An arginine on a helix is the hub of this binding site, on a DUF2442 domain-containing protein from Alphaproteobacteria. The starting binder, an antibody Fv, reaches it with both heavy (HC) and light (LC) chains.

Target: MHPDVITVDVLEGYALLLTFANGEKRIFSVEPYLDRGIFRELRDPAYFRSVRAISGFVSWPHEQDFSPDTLYLKSVPATLPKALP

Starting antibody: VH: EVQLQESGPGLVKPSETLSLTCTVSGDLGSYFELNWIRQPPGRALEWMGYIRQSGITDYSLSLRSRITISRDTSKNQYSLRLSSVTAADTAMYYCALVINGRGIIDYWGQGTTVTVSS VL: DIVLTQSPSSLSASVGDRVTITCRASESLSFMGLNYLHWFQQKPGKAPKLLIYLASKLQSGVPSRFSGSGSGTDFTLTISSLQPEDFATYYCQQDLEVPFTFGQGTKLEIK

Folding the sequences together gives this model.
Amino acid sequence: MHPDVITVDVLEGYALLLTFANGEKRIFSVEPYLDRGIFRELRDPAYFRSVRAISGFVSWPHEQDFSPDTLYLKSVPATLPKALP
Amino acid sequence: EVQLQESGPGLVKPSETLSLTCTVSGDLGSYFELNWIRQPPGRALEWMGYIRQSGITDYSLSLRSRITISRDTSKNQYSLRLSSVTAADTAMYYCALVINGRGIIDYWGQGTTVTVSS
Amino acid sequence: DIVLTQSPSSLSASVGDRVTITCRASESLSFMGLNYLHWFQQKPGKAPKLLIYLASKLQSGVPSRFSGSGSGTDFTLTISSLQPEDFATYYCQQDLEVPFTFGQGTKLEIK
Repeated sequence: MHPDVITVDVLEGYALLLTFANGEKRIFSVEPYLDRGIFRELRDPAYFRSVRAISGFVSWPHEQDFSPDTLYLKSVPATLPKALP
Repeated sequence: EVQLQESGPGLVKPSETLSLTCTVSGDLGSYFELNWIRQPPGRALEWMGYIRQSGITDYSLSLRSRITISRDTSKNQYSLRLSSVTAADTAMYYCALVINGRGIIDYWGQGTTVTVSS
Repeated sequence: DIVLTQSPSSLSASVGDRVTITCRASESLSFMGLNYLHWFQQKPGKAPKLLIYLASKLQSGVPSRFSGSGSGTDFTLTISSLQPEDFATYYCQQDLEVPFTFGQGTKLEIK
């Protein structure tokens, strides 16, 4: 079980900035899913922006859902490690 | 309320190009897929292809070399062209819509019959 | 292409009968917890009408005697008590991925 998503912010290029319950921020690309099933609707930019974090999931109004496990495993860290002094 | 109506010649000669128009009325929203689906007499439905609101098209493999679906942006009209037709292309032709996130073909035109005959 | 095979290709039944039609897909139609298999009814000279979507969800305005079940590759349309208006041809259809495909149809005739 991976941490829940607490917030989601929309980035350019069908990407999402996710804040997880453990404090991590990660970038998740929706692009691989946009040609299948009901996920085709997400190509509409206005609809894509209607995404919400709900109960640890990322969800759109018409039941396009991503679980926290999928979101964590398929995302990349949003920030590079900083050099220590 | 969304409505669709197919129109075009009912008779096309072999080797020529079949050309149909789908006229769409009503509010489609910001996302839609306009599909062309045909049905030969007494036979099963066959999906031919679609055009998305963005203009992206995709086609069935068997028709890909002969089919073009396009949009006339000035007239809320969508065109189907199928080149090099034979008797096997005789069918009822439907346009049909997916709109507003249902993901499912839910609006159909009445259909128009095209006969390919010398 | 995902091939959909319906069984039977035709059947005869009487008003009041329970009718079962199956659809088998050549590949799984499951994606992200949903099954992308839909059922349509078509009467002669008319466009198809959506009955069941996403394997089991009843379309608005469709009588509750229609139901759908199944997942993955095997799906069933059931009519619990056949009515005179139910004599038609039934099609399954997948829209998981292009090219979208239909089953060959099942013609339901009055006995």

All structures and outcomes here come from comparing computed models, not from measurement. Numbering runs sequentially along each chain, and residues without HC or LC belong to the target. Each design is compared with the reference, the best design so far.

## Design 1: LC 31 and 96

We begin with LC Phe31→Leu and LC Leu96→Trp. The phenylalanine rests against Tyr33, Arg36 and Phe39, while the leucine touches Arg36 and hydrogen-bonds to Gly37, backbone to backbone. In silico, affinity falls far below the reference. The model cannot place this variant confidently. A lost ring or added bulk could be responsible.

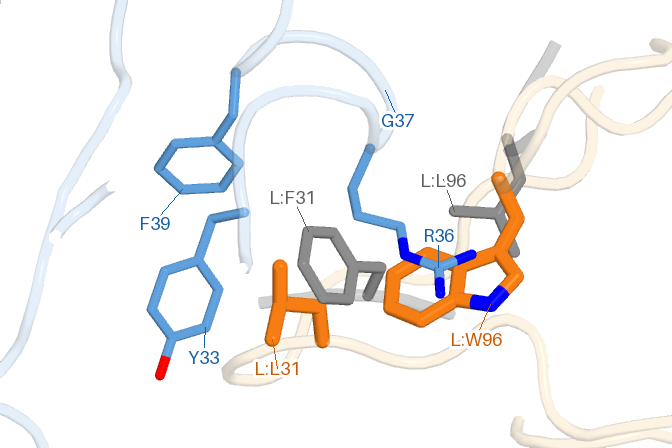
LC Phe31→Leu and LC Leu96→Trp beside Tyr33, Arg36, Gly37 and Phe39, with old side chains gray, new ones orange and target residues blue. Here and below, any dashes link polar atoms that lie close in one sampled model; the text follows the consensus of the predictions, so the two can differ.

## Design 2: LC 31

LC Phe31→Thr alone replaces the ring that meets Tyr33, Arg36 and Phe39. Predicted binding strength shrinks drastically, again without a reliable pose. Threonine is small and polar, so the likely loss is broad contact with the target's aromatic rings.

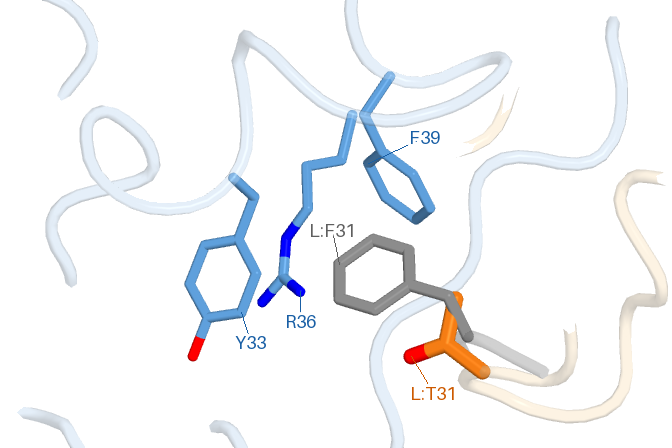
LC Phe31→Thr overlaid on the earlier pose, near Tyr33, Arg36 and Phe39.

## Design 3: HC 52, LC 34

HC Arg52→Gln removes an arginine that pairs with Asp35 but sits near the like-charged Arg43, and LC Leu34→Arg replaces a leucine touching Ile38. The pair is predicted to benefit binding and becomes the reference.

LC Arg34 still touches Ile38 and adds a salt bridge to Glu63. HC Gln52 only grazes the target, while HC Tyr50 and HC Ile56 now engage Arg43. Relieved repulsion and the new bridge may both contribute.

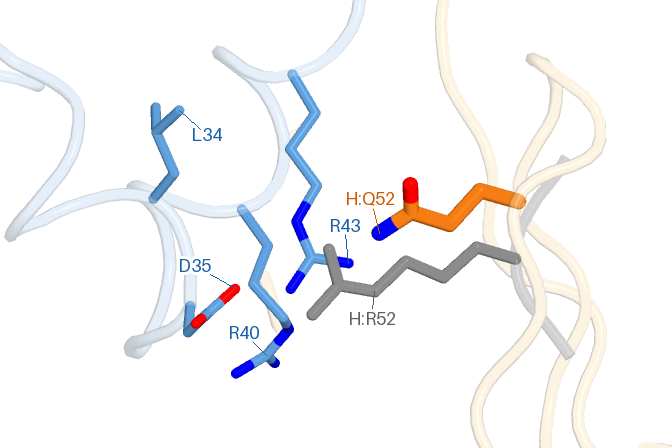
HC Arg52→Gln near the target's Leu34, Asp35, Arg40 and Arg43.

## Design 4: HC 50, LC 96

Next come HC Tyr50→Pro and LC Leu96→Ser. The tyrosine lies against Arg40 and hydrogen-bonds to Arg43; the leucine touches Arg36 and bonds through its backbone to Gly37 and Arg40. Think of this as a major downgrade in modelled binding.

Proline makes no lasting contact, and serine trades those backbone bonds for bonds to Arg36. Either loss could matter.

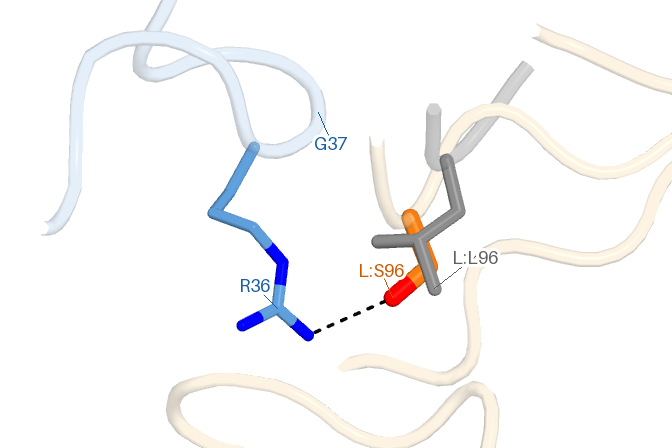
LC Leu96→Ser beside Arg36 and Gly37.

## Design 5: HC 50, 101 and 103

HC Tyr50→Arg replaces the same tyrosine, alongside HC Gly101→Ile and HC Gly103→Met at glycines that skim Ile38. Computed affinity declines steeply.

Methionine gains contact with Ile38, Arg40 and Glu41, but isoleucine adds little. HC Arg50 puts positive charge near Arg40, and Arg43 loses its partners, including a salt bridge from HC Asp58. Repulsion plausibly contributes, though losing flexible glycines might too.

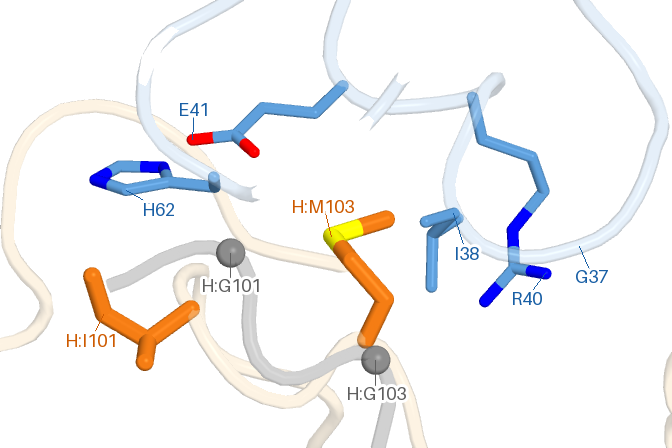
HC Gly103→Met and HC Gly101→Ile near Ile38, Arg40, Glu41 and His62.

## Design 6: HC 31, LC 36 and 96

This design combines HC Tyr31→Asn, LC Tyr36→Gln and LC Leu96→Gln. The old residues contact Glu41, the Gly37–Ile38 stretch, and Arg36, Gly37 and Arg40, respectively. Predicted binding weakens greatly.

Asparagine bonds to Glu41's backbone and LC Gln36 preserves the tyrosine's contacts, but LC Gln96 loses its backbone bonds. Arg43 also loses HC Ile56 and HC Asp58, suggesting a disturbance across both chains.

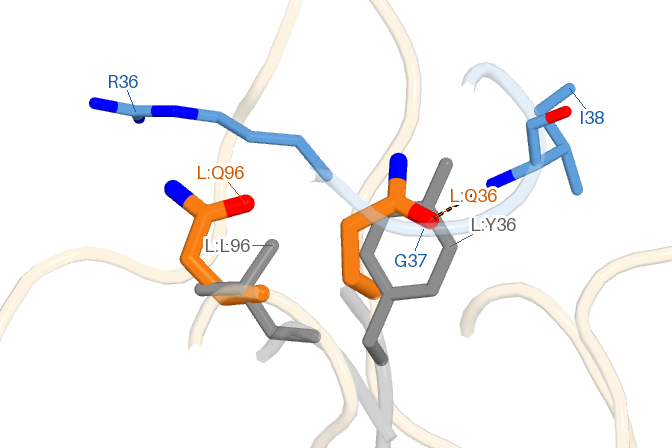
LC Leu96→Gln and LC Tyr36→Gln beside Arg36, Gly37 and Ile38.

## Design 7: HC 105

HC Ile105→Lys alters a CDR-H3 residue with no lasting target contact. The model finds it beneficial for binding, making this the reference. Lysine does not settle against the target either, and HC Tyr50 loses contact with Arg40, so the contacts leave the gain unexplained.

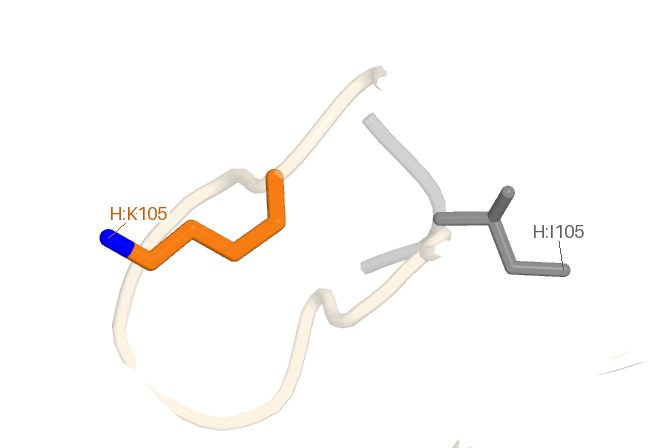
HC Ile105→Lys, with the old binder overlaid on the new pose and no target residue close enough to draw.

## Design 8: LC 96

LC Leu96→Asp puts an acid where leucine touches Arg36 and bonds to Gly37 and Arg40. Consider it neutral for predicted binding; the reference stays.

Aspartate keeps those interactions and adds a salt bridge to Arg36. The backbone bonds may matter more than side-chain charge, whose benefit could be offset by shedding water.

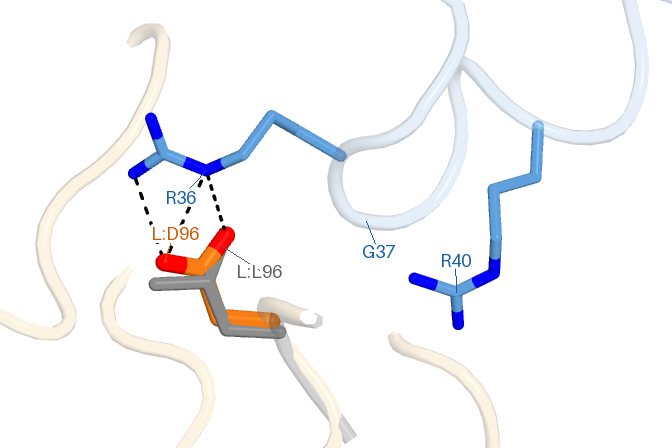
LC Leu96→Asp beside Arg36, Gly37 and Arg40.

## Design 9: LC 34 and 96

LC Arg34→Ala shortens the partner of Ile38 and Glu63, while LC Leu96→Tyr enlarges the residue beside Arg36 and Gly37. In silico, affinity drops sharply.

Alanine makes no steady contact. Tyrosine engages Arg36 but gives up the backbone bonds, with LC Asp95 taking over at Gly37, and LC Tyr36 loses its bond to Ile38. Either change could be loosening the light chain's hold.

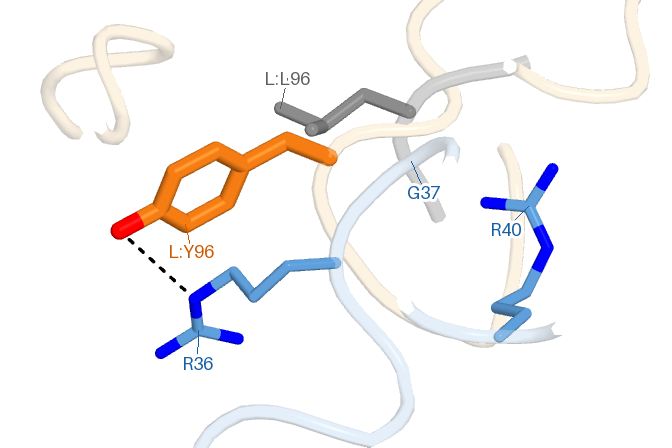
LC Leu96→Tyr near Arg36, Gly37 and Arg40.

## Design 10: HC 31

HC Tyr31→Arg replaces a ring lying against Glu41. Modelled binding strength persists, and the reference is unchanged.

Arginine forms salt bridges with Glu41 and Asp44 and touches Tyr47 and His62. However, HC Glu33 loses its bridge to Arg40, which may cancel the gains.

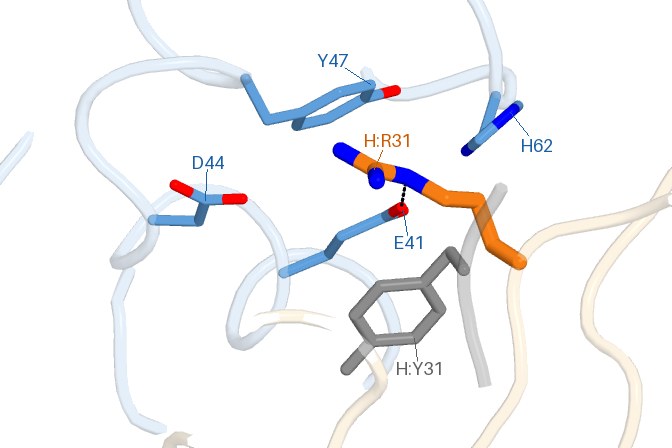
HC Tyr31→Arg near Glu41, Asp44, Tyr47 and His62, with the old binder overlaid on the new pose.

## Design 11: HC 102

HC Arg102→Thr shortens a residue that touches and hydrogen-bonds to His62. The change is predicted to be neutral and is not kept. Threonine retains the contact without the bond, suggesting that the bond contributes little.

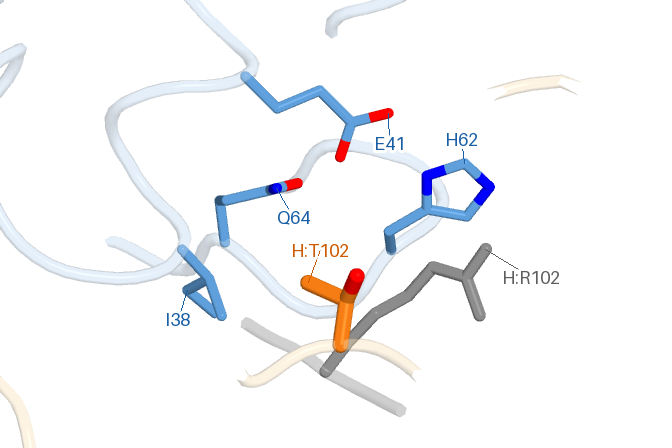
HC Arg102→Thr near Ile38, Glu41, His62 and Gln64.

## Design 12: LC 34 and 100

LC Arg34→Met removes the charge facing Glu63, and LC Phe100→Asp replaces a ring resting on Arg40. Read this as a large downgrade in computed binding.

Methionine keeps Ile38 but cannot form the salt bridge. Aspartate hardly reaches Arg40, which also loses its bond from LC Leu96. Opposite charge alone seems a poor substitute for the ring, although the two changes share any blame.

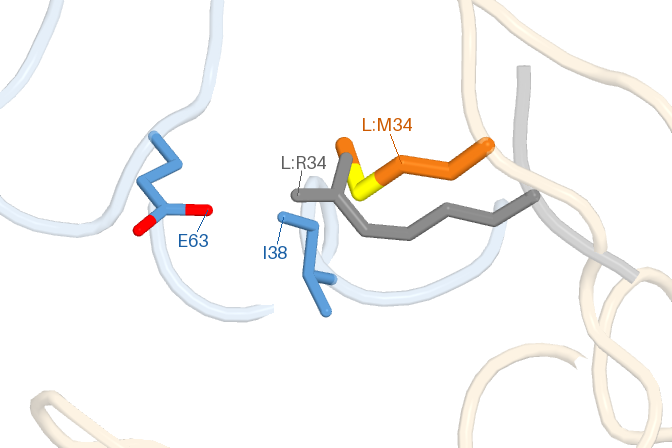
LC Arg34→Met beside Ile38 and Glu63.

## Design 13: HC 30, LC 34

HC Ser30→Asn alters a residue grazing His62, and LC Arg34→Trp replaces the partner of Ile38 and Glu63. Computed affinity declines, though less severely than in Design 12.

Asparagine only brushes Asp44. Tryptophan covers both Ile38 and Glu63 without a charge, so the missing salt bridge is a plausible cause.

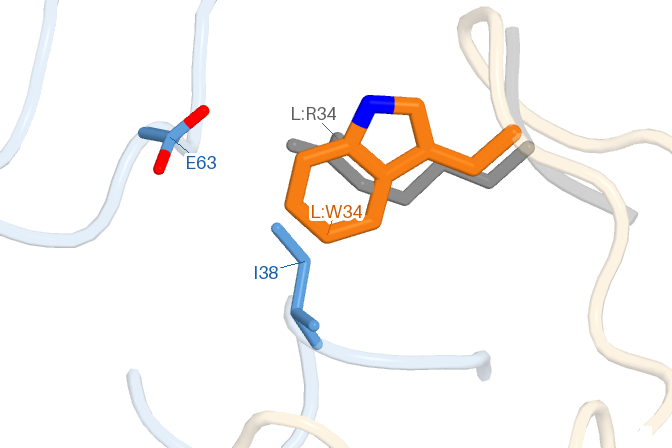
LC Arg34→Trp beside Ile38 and Glu63.

## Design 14: HC 31, 33 and 56

HC Tyr31→Lys, HC Glu33→Tyr and HC Ile56→Glu alter the partners of Glu41, Arg40 and Arg43, respectively. Predicted binding strength shrinks substantially.

Lysine touches Glu41 and His62, tyrosine bonds to Glu41's backbone, and glutamate bridges to Arg43. The salt bridge to Arg40 disappears. Design 10 tolerates that loss, so it is probably not the whole explanation.

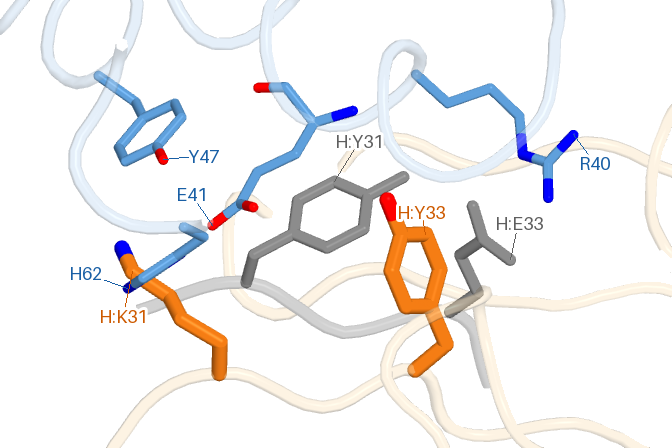
HC Tyr31→Lys and HC Glu33→Tyr near Arg40, Glu41, Tyr47 and His62.

## Design 15: HC 29 and 53, LC 97

Here the changes are HC Gly29→Ile, HC Gln53→Tyr and LC Glu97→Arg. The glycine has no steady contact, the glutamine hydrogen-bonds to Asp44, and the glutamate pairs with Arg36. Together they are predicted to benefit binding and are kept.

None of the new side chains holds the target firmly. Instead, HC Phe32 settles against Arg40 and Glu41 as HC Tyr31 leaves Glu41, and HC Gln52 bonds to Arg40's backbone. The gain may come from loop rearrangement, with no single change isolated.

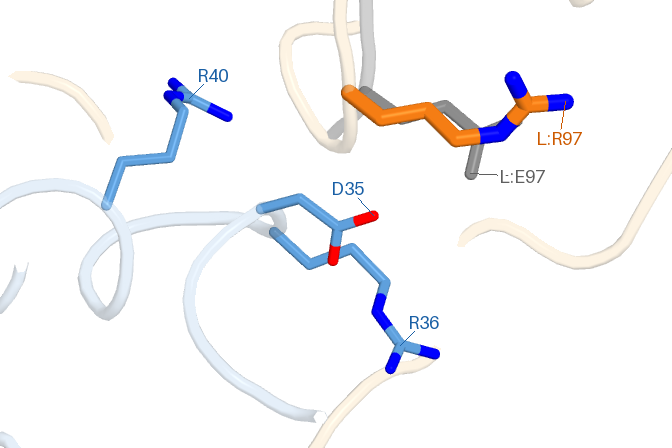
LC Glu97→Arg near Asp35, Arg36 and Arg40.

## What this target wants

The best design is Design 15, which carries the changes from Designs 3 and 7 as well as its own. It is predicted to bind far better than the start, with a confidently modelled interface.

Final antibody: VH: EVQLQESGPGLVKPSETLSLTCTVSGDLISYFELNWIRQPPGRALEWMGYIQYSGITDYSLSLRSRITISRDTSKNQYSLRLSSVTAADTAMYYCALVINGRGIKDYWGQGTTVTVSS VL: DIVLTQSPSSLSASVGDRVTITCRASESLSFMGRNYLHWFQQKPGKAPKLLIYLASKLQSGVPSRFSGSGSGTDFTLTISSLQPEDFATYYCQQDLRVPFTFGQGTKLEIK

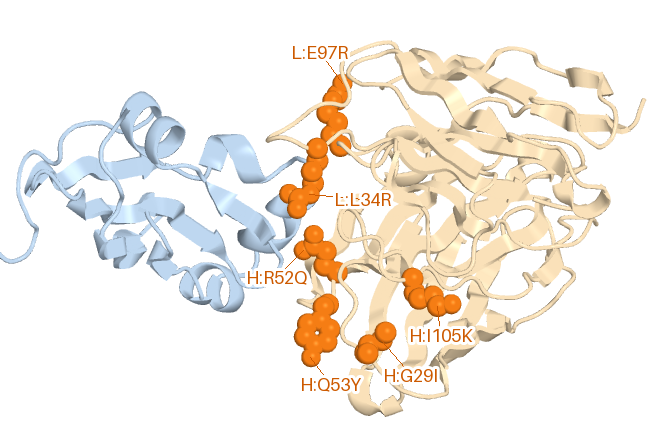
The final complex, with the target pale blue, the binder pale orange and side chains that differ from the start as orange spheres.

The predictions favor an aromatic ring at LC 31, beside LC Met32, to cover Tyr33 and Phe39. At LC 34 they favor a long, positive side chain that touches Ile38 and reaches Glu63. At LC 96, leucine or aspartate preserves the backbone bonds to Gly37 and Arg40.

Around Arg40, the favored arrangement pairs rings at HC 32 and LC 100 with an acid at HC 33. Arg43 is met by HC Tyr50, HC Ile56 and HC Asp58, with neutral glutamine nearby at HC 52. Most of these preferences rest on combined changes, so they are less certain than the one for LC Phe31.

The models argue against shrinking that ring, placing positive charge at HC 50 or 52, or disturbing the backbone bonds at LC 96. They also caution against counting on extra salt bridges, since those added at HC 31 and LC 96 bring no predicted gain.